The target is a DUF3558 family protein from Pseudonocardia, or possibly one domain of it. Its binding site is a stretch of strands bordered by loops, where aromatic and other nonpolar side chains lie among polar and charged ones. Every structure and outcome here is a computer prediction, and none has been measured.

Target sequence: MRGSVVGVFLVCTFLSACSTPGSSSSRFPTRPGELPVGSTTACDTLNNAQREVLNAGPGTVDPSEASDPTASSCSWGSKQGEFWSVRVQPQNPIGQFDPQDPLFVGQSEGYQDPQIITVDGYGAVQFRYSLTGDDPSCNLAVDAAPNATVVLTYSDNVTKAPGLPTTGIEQRCEKAAQLASMVITTMRSRAAG

Starting binder, a helical minibinder of 63 residues: PEEFRERAFETYHEFVQFLRAILELTKDMSPDDAKAIVKRAKDAGDYELVEYFQIVRFNRRFS

This is the structural model for those sequences.
């Protein structure tokens, strides 16, 4: 019981510390793999087959006054008036989107109802966005890498021509998750290649 | 007709200029003024302006 017991306790403590090196905070699951956010331009996050599934036209680079020149944003519209957007943010960690995180930048106008979900094994913050509070878009900020996020947006407010039924927030969030899964698939493929 | 939203696709330069005009409009705009713009656009049924104004402003605030 003398010196041997003390040494064993110290070794066990050390092994526990090695089991989760470099993982994100405990609020999000461990990533299946890092997405190459810093080397992917937003308009390249959907391939031609995925655009065809969405019935979407060519992507358009969104204008921005980005302080991060490696960040980019892209928008796609469908012939039915649906709107998808992707932003790749190599220097914005997921905590900036989580109200319980000290990095949270959540005095953003129009940001509503955040909740943590998972898409293809990646943690994400699902939130709504509307400056007037009604008919919000659904958005997912995906925990893509230790310091990087990919933000997906879906809205169909442009399809609200007179007499058309409204898509509910649940359906908008299903579409946002579909977009997120397509983007994750493409970005993982690029990392493998 | 709805198919004339193809203008945005057939006139790519005009669409890009529309987005850039929104960015210039919103860059020094207070939150209350931004909300008022979207409210007026919604009341007028201009949902293209609603969507693209919010996307351009959103990208600016989380970038």
């Amino acid at each position: 019981m003398r010196g041997s017991v003390v040494g064993v306790f110290l070794v066990c403590t050390f092994l526990s510390a090695c089991s989760t090196p470099g993982s994100s905070s405990s609020r999000f699951p461990t990533r299946p793999g890092e997405l190459p956010v810093g080397s992917t331009t937003a308009c390249d996050t959907l391939n031609n087959a995925q655009r065809e599934v969405l019935n979407a036209g060519p992507g358009t680079v969104d204008p921005s006054e980005a302080s991060d020149p490696t960040a980019s944003s892209c928008s796609w519209g469908s012939k039915q008036g649906e709107f998808w957007s992707v932003r790749v943010q190599p220097q914005n960690p997921i905590g900036q989107f989580d109200p319980q995180d000290p990095l949270f930048v959540g005095q953003s106008e129009g940001y509503q109802d955040p909740q943590i979900i998972t898409v293809d094994g990646y943690g994400a913050v699902q939130f709504r966005y509307s400056l007037t509070g009604d008919d919000p878009s659904c958005n997912l900020a995906v925990d893509a890498a230790p310091n990087a996020t990919v933000v997906l947006t879906y809205s169909d407010n442009v399809t609200k021509a007179p007499g058309l039924p409204t898509t509910g927030i649940e359906q908008r969030c299903e579409k946002a998750a579909q977009l997120a899964s397509m983007v994750i698939t493409t970005m993982r493929s690029r990392a493998a290649g | 007709p709805e198919e004339f939203r193809e203008r945005a696709f057939e006139t790519y330069h005009e669409f890009v200029q529309f987005l850039r005009a929104i960015l210039e409009l919103t860059k020094d705009m207070s939150p209350d003024d931004a909300k008022a713009i979207v409210k007026r656009a919604k009341d007028a049924g201009d949902y293209e302006l609603v969507e693209y104004f919010q996307i351009v402003r959103f990208n600016r605030r989380f970038s």

Each mutant is made from the template, the best design so far, and compared with it. Mutations are always in the binder.

Is p.Tyr47Phe + p.Phe62Tyr worth synthesizing if my goal is tighter binding?

Result: No, it is predicted to bind far worse. In the binder's fourth helix, Tyr47 rests against target Asn157, Val158 and Lys160, and Phe62 against target Phe97, Val105 and Tyr111. The mutant has no reliable placement on the target. A new hydroxyl may suit the largely nonpolar surroundings of position 62 poorly, but losing the one at 47 could also matter.

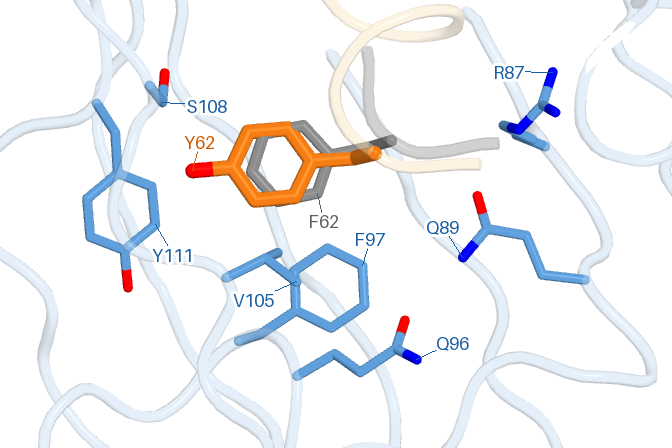
The p.Phe62Tyr site near target Phe97, Val105 and Tyr111, with the old side chain gray, the new one orange and target residues blue. Each close-up shows one of several predicted models, with close polar atoms joined by dashes; some don't hold up in repeat predictions, and the text doesn't count them.

Is p.Asn59Gln + p.Arg60Glu + p.Phe62Leu likely to harm binding?

Result: Yes, severe harm is predicted. Binder Asn59 hydrogen-bonds to target Ser73 and Arg87, and binder Arg60 forms a salt bridge with target Glu65. The mutant cannot be placed with confidence. Glutamate at 60 could repel Glu65, though the longer amide at 59 and the missing ring at 62 are also suspects.

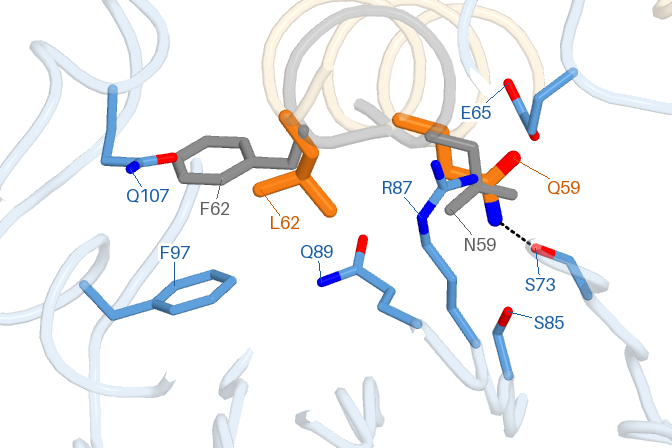
The p.Phe62Leu and p.Asn59Gln sites with target Ser73, Arg87 and Phe97.

Briefly: p.Arg5Ala + p.Lys42Tyr and binding?

Result: Greatly impaired, by prediction, with no dependable bound structure. Binder Arg5, in the first helix, has no lasting target contact. Binder Lys42, in the third, hydrogen-bonds to target Thr132 and the Asp134 backbone, and pairs with the charge of Asp134. Tyrosine cannot supply that salt bridge, making it the likelier cause, though neither mutation is tried alone.

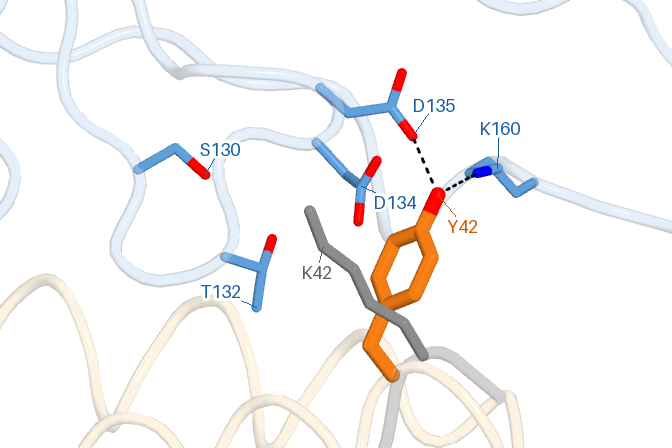
The p.Lys42Tyr site beside target Thr132 and Asp134.

Would p.Leu23Gln be preferred over the template for engaging the target?

Result: No, the template is predicted to bind better. Leu23, in the binder's second helix, grazes target Pro63, Ser64 and Glu65; glutamine grazes only Ser64. The binder shifts: its Glu51 leaves target Asn157 and meets Phe83, and its Asn59 loses the hydrogen bond to target Arg87. A nonpolar side chain here may help seat the whole binder.

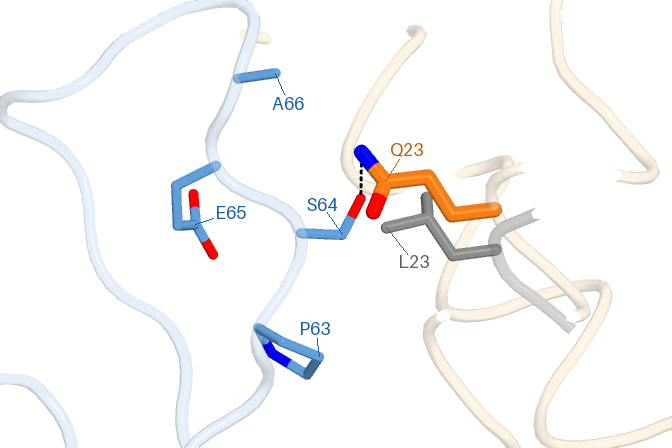
The p.Leu23Gln site beside target Pro63, Ser64 and Glu65.

Is p.Ala34Val + p.Phe62Val worth making for tighter binding?

Result: No, it is expected to bind much worse, and no convincing complex emerges. Ala34, in the binder's third helix, only brushes target Glu109 and Leu131. Valine could crowd that spot, while at 62 it is probably too short to span target Phe97, Val105 and Tyr111. The two effects cannot be separated.

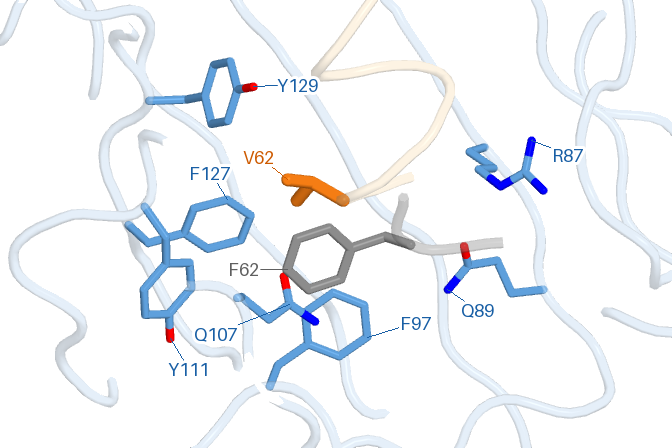
The p.Phe62Val site with target Phe97 and Tyr111.

Is p.Leu19Ile likely to harm binding?

Result: No, it is predicted to be about neutral, and the template stays. Both side chains lie against target Pro63 from the binder's second helix, as suits nonpolar isomers. Nearby, binder Phe15 gains contact with target Asp62 and Pro63, while binder Tyr12 loses target Thr60.

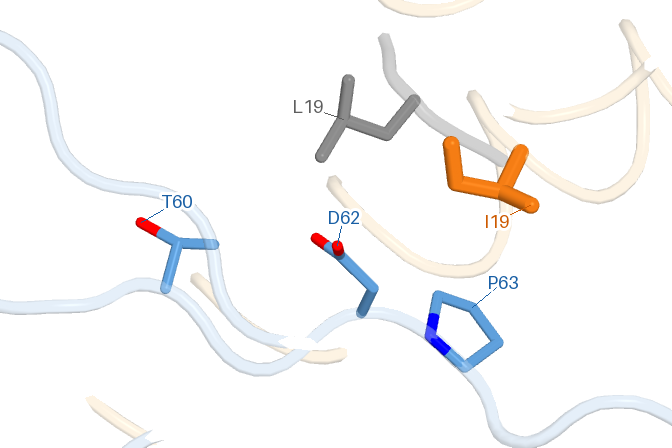
The p.Leu19Ile site with target Thr60, Asp62 and Pro63.

Briefly: p.Tyr12Pro + p.Phe58Leu and binding?

Result: Improved in the prediction, so both mutations enter the template. Proline at 12, in the second helix, gives up tyrosine's contact with target Thr60. Leucine at 58, in the fourth, keeps target Phe127 and Tyr129 but loses Val151. Binder Ile55 now reaches target Ser85, and binder Arg61 hydrogen-bonds to the target's Val105 backbone, while binder Glu51 stops packing against target Asn157. Smaller side chains may let the binder settle differently, but neither mutation can be credited alone.

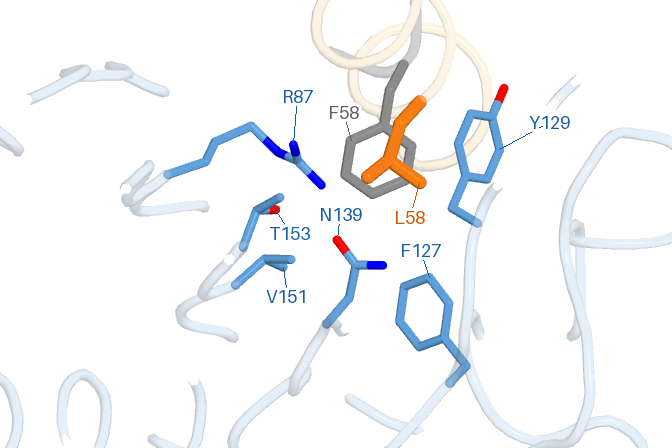
The p.Phe58Leu site with target Phe127, Tyr129 and Val151.

Would p.Val38Phe + p.Asn59Trp be preferred over the template?

Result: No, the template is expected to bind far better. Binder Val38, in the third helix, sits against target Leu131 and Thr132, and binder Asn59 against target Arg87. The mutant has no trustworthy docked position. Both replacements add bulky rings where the surfaces already meet, so crowding at either is plausible.

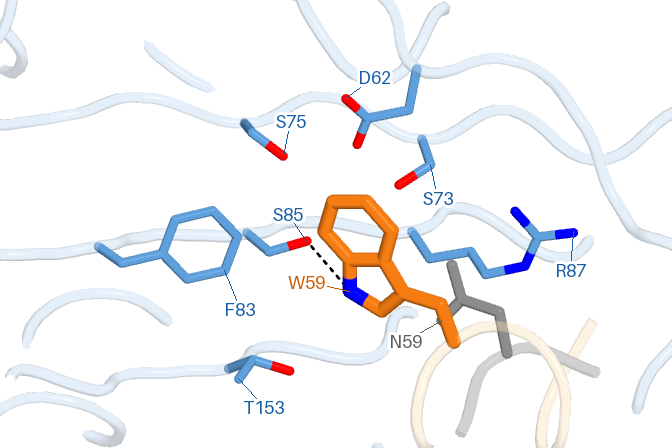
The p.Asn59Trp site with target Ser73, Ser85 and Arg87.

Is p.Gln54Met + p.Arg61Ala worth synthesizing for a tighter binder?

Result: No, predicted binding is far weaker, and the binder's placement becomes uncertain. In the fourth helix, Gln54 lies against target Tyr129 and Leu131 and hydrogen-bonds to the Leu131 backbone. Binder Arg61 hydrogen-bonds to target Ser108 and the backbones of Val105 and Gln107. Neither new side chain is a good substitute in such bonds, which may explain the loss.

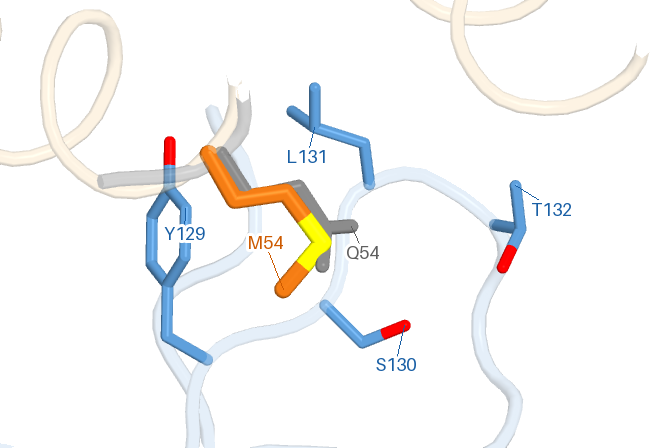
The p.Gln54Met site beside target Tyr129 and Leu131.

Is p.Leu19Met likely to harm binding?

Result: No, it is predicted to help, and it joins the template. Leucine here touches target Asp62 and Pro63; methionine touches only Pro63. Binder Leu23 now also packs against Pro63, and binder Glu51 gains packing and a backbone hydrogen bond at target Asn157, though binder Arg61 loses its bond to target Val105. Since isoleucine changes little, methionine's unbranched, flexible chain may be what lets neighboring residues fit better.

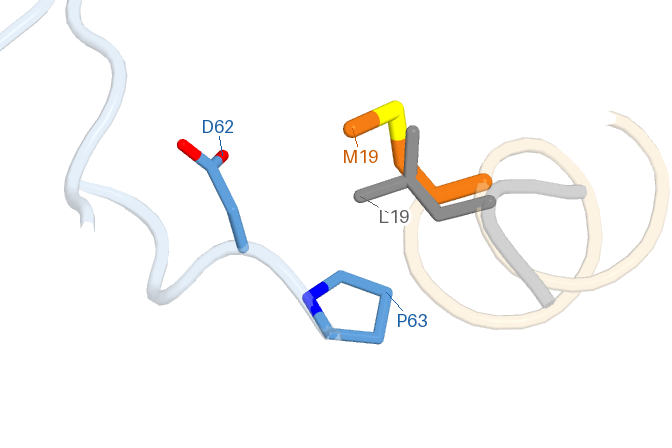
The p.Leu19Met site beside target Asp62 and Pro63.

Briefly: p.Phe62Met and binding?

Result: Predicted binding is impaired. Methionine keeps the backbone hydrogen bond to target Asn92 and the contact with Phe97, but trades Val105 and Tyr111 for Val151. Binder Asn59 gains a hydrogen bond to target Ser73, which does not make up the difference. This isolated mutation suggests that a flat, nonpolar ring fits best, consistent with the tyrosine, leucine and valine mutants.

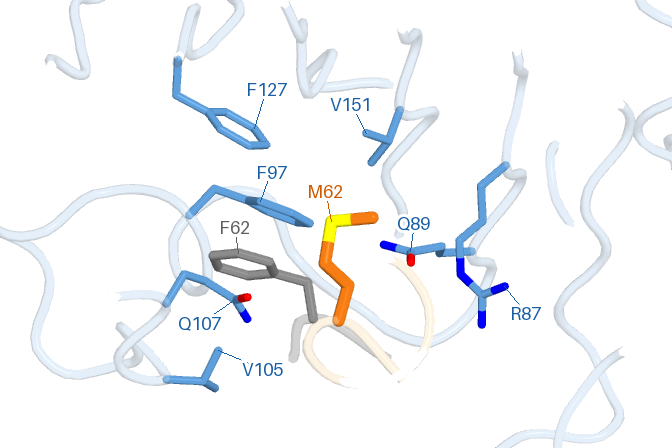
The p.Phe62Met site with target Phe97, Val105 and Val151.

Would p.Tyr52Ser + p.Arg57Gln be preferred over the template?

Result: No, the template has much better predicted binding. Both positions are in the fourth helix. Serine loses tyrosine's contact with target Phe83, and glutamine stays against target Leu131 but forfeits the salt bridge to Glu109. Binder Phe15 now meets Phe83, while binder Lys35 loses target Thr132 and binder Glu51 loses its bond to the target's Asn157 backbone. Losing either the ring or the charge could account for the drop.

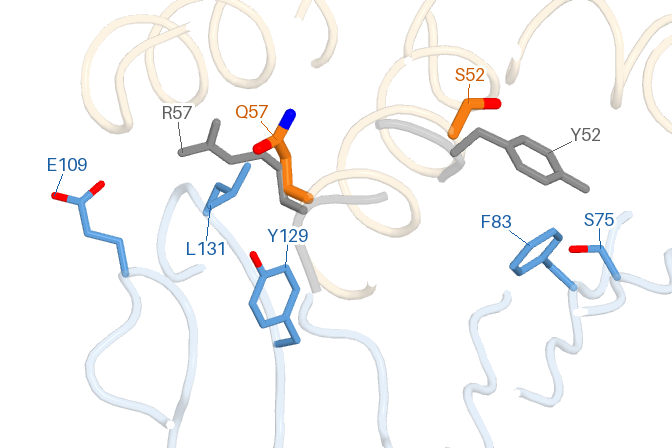
The p.Arg57Gln and p.Tyr52Ser sites with target Phe83, Glu109 and Leu131.

Is p.Glu10Ala + p.Asp32Lys + p.Glu51Arg worth synthesizing for tighter binding?

Result: Yes, it is predicted to bind better, and all three mutations are carried forward. Positions 10 and 32, in the first and third helices, make no stable target contact before or after. In the fourth helix, Glu51 hydrogen-bonds to target Ser155 and Asn157; arginine instead bonds to the Gly81 backbone and lies along Phe83 and Val158. Binder Phe15 gains target Ser75, while binder Ile55 loses target Thr153. Arginine's reach may help, as may a more positive charge facing a site with several acidic residues, but no mutation is isolated.

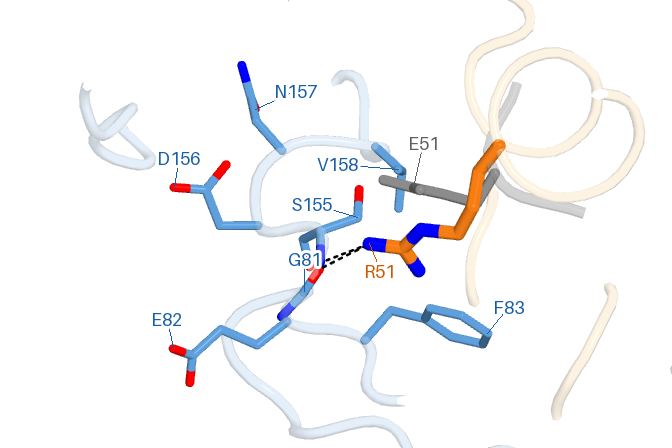
The p.Glu51Arg site with target Gly81, Phe83, Ser155, Asn157 and Val158.

Is p.Phe15Met + p.Arg57Ile likely to harm binding?

Result: Yes, a large loss is predicted. Phe15, in the binder's second helix, covers target Thr60 and Ser75, whereas methionine holds no lasting contact. Isoleucine at 57 loses the salt bridge to target Glu109 and only skims Tyr129 and Leu131. Binder Lys42 replaces Lys35 in packing against target Thr132, and binder Met19 reaches target Asp62. Either mutation could be responsible.

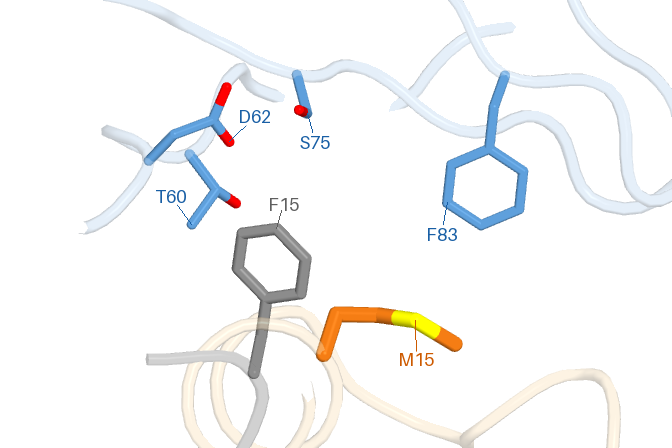
The p.Phe15Met site with target Thr60 and Ser75.

Briefly: p.Arg7Glu + p.Arg57Ile and binding?

Result: Strongly impaired in the prediction, with no credible bound arrangement. Binder Arg7, in the first helix, has no persistent target contact, while binder Arg57 engages target Glu109 and Leu131. Every mutant lacking Arg57 fares much worse, which points to its salt bridge, though each carries another mutation and the charge reversal at 7 could contribute here.

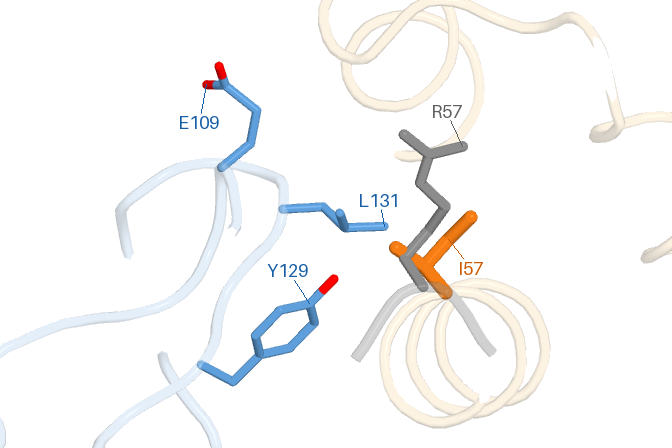
The p.Arg57Ile site with target Glu109, Tyr129 and Leu131.

The best design overall carries p.Glu10Ala + p.Tyr12Pro + p.Leu19Met + p.Asp32Lys + p.Glu51Arg + p.Phe58Leu. It is predicted to bind far better than the starting binder, with a confidently modelled interface.

Final sequence: PEEFRERAFATPHEFVQFMRAILELTKDMSPKDAKAIVKRAKDAGDYELVRYFQIVRLNRRFS

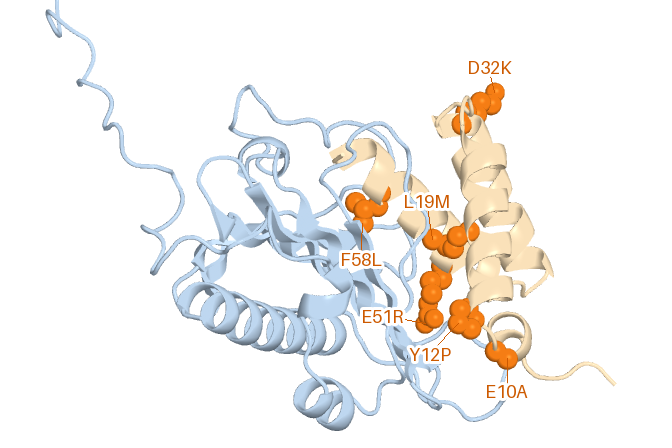
The whole final complex, with the target pale blue, the binder pale orange and side chains that differ from the start as orange spheres.

The predictions favor a binder whose fourth helix carries most of the interface, with phenylalanine at 62 against target Phe97, Val105 and Tyr111. In the second helix they favor methionine at 19 and leucine over glutamine at 23, both beside target Pro63. Leu58 against target Phe127 and Tyr129, and Arg51 along target Phe83, are supported only in combination with other mutations.

Combined mutations also suggest keeping the binder's positive charges at Lys42, Arg57 and Arg60, opposite target Asp134, Glu109 and Glu65 respectively, along with the hydrogen bonds of binder Gln54 and Arg61 and the rings of binder Phe15 and Tyr52. The predictions disfavor replacing Phe62 or making position 23 polar and, less certainly, removing those charges or adding bulky rings at 38 and 59.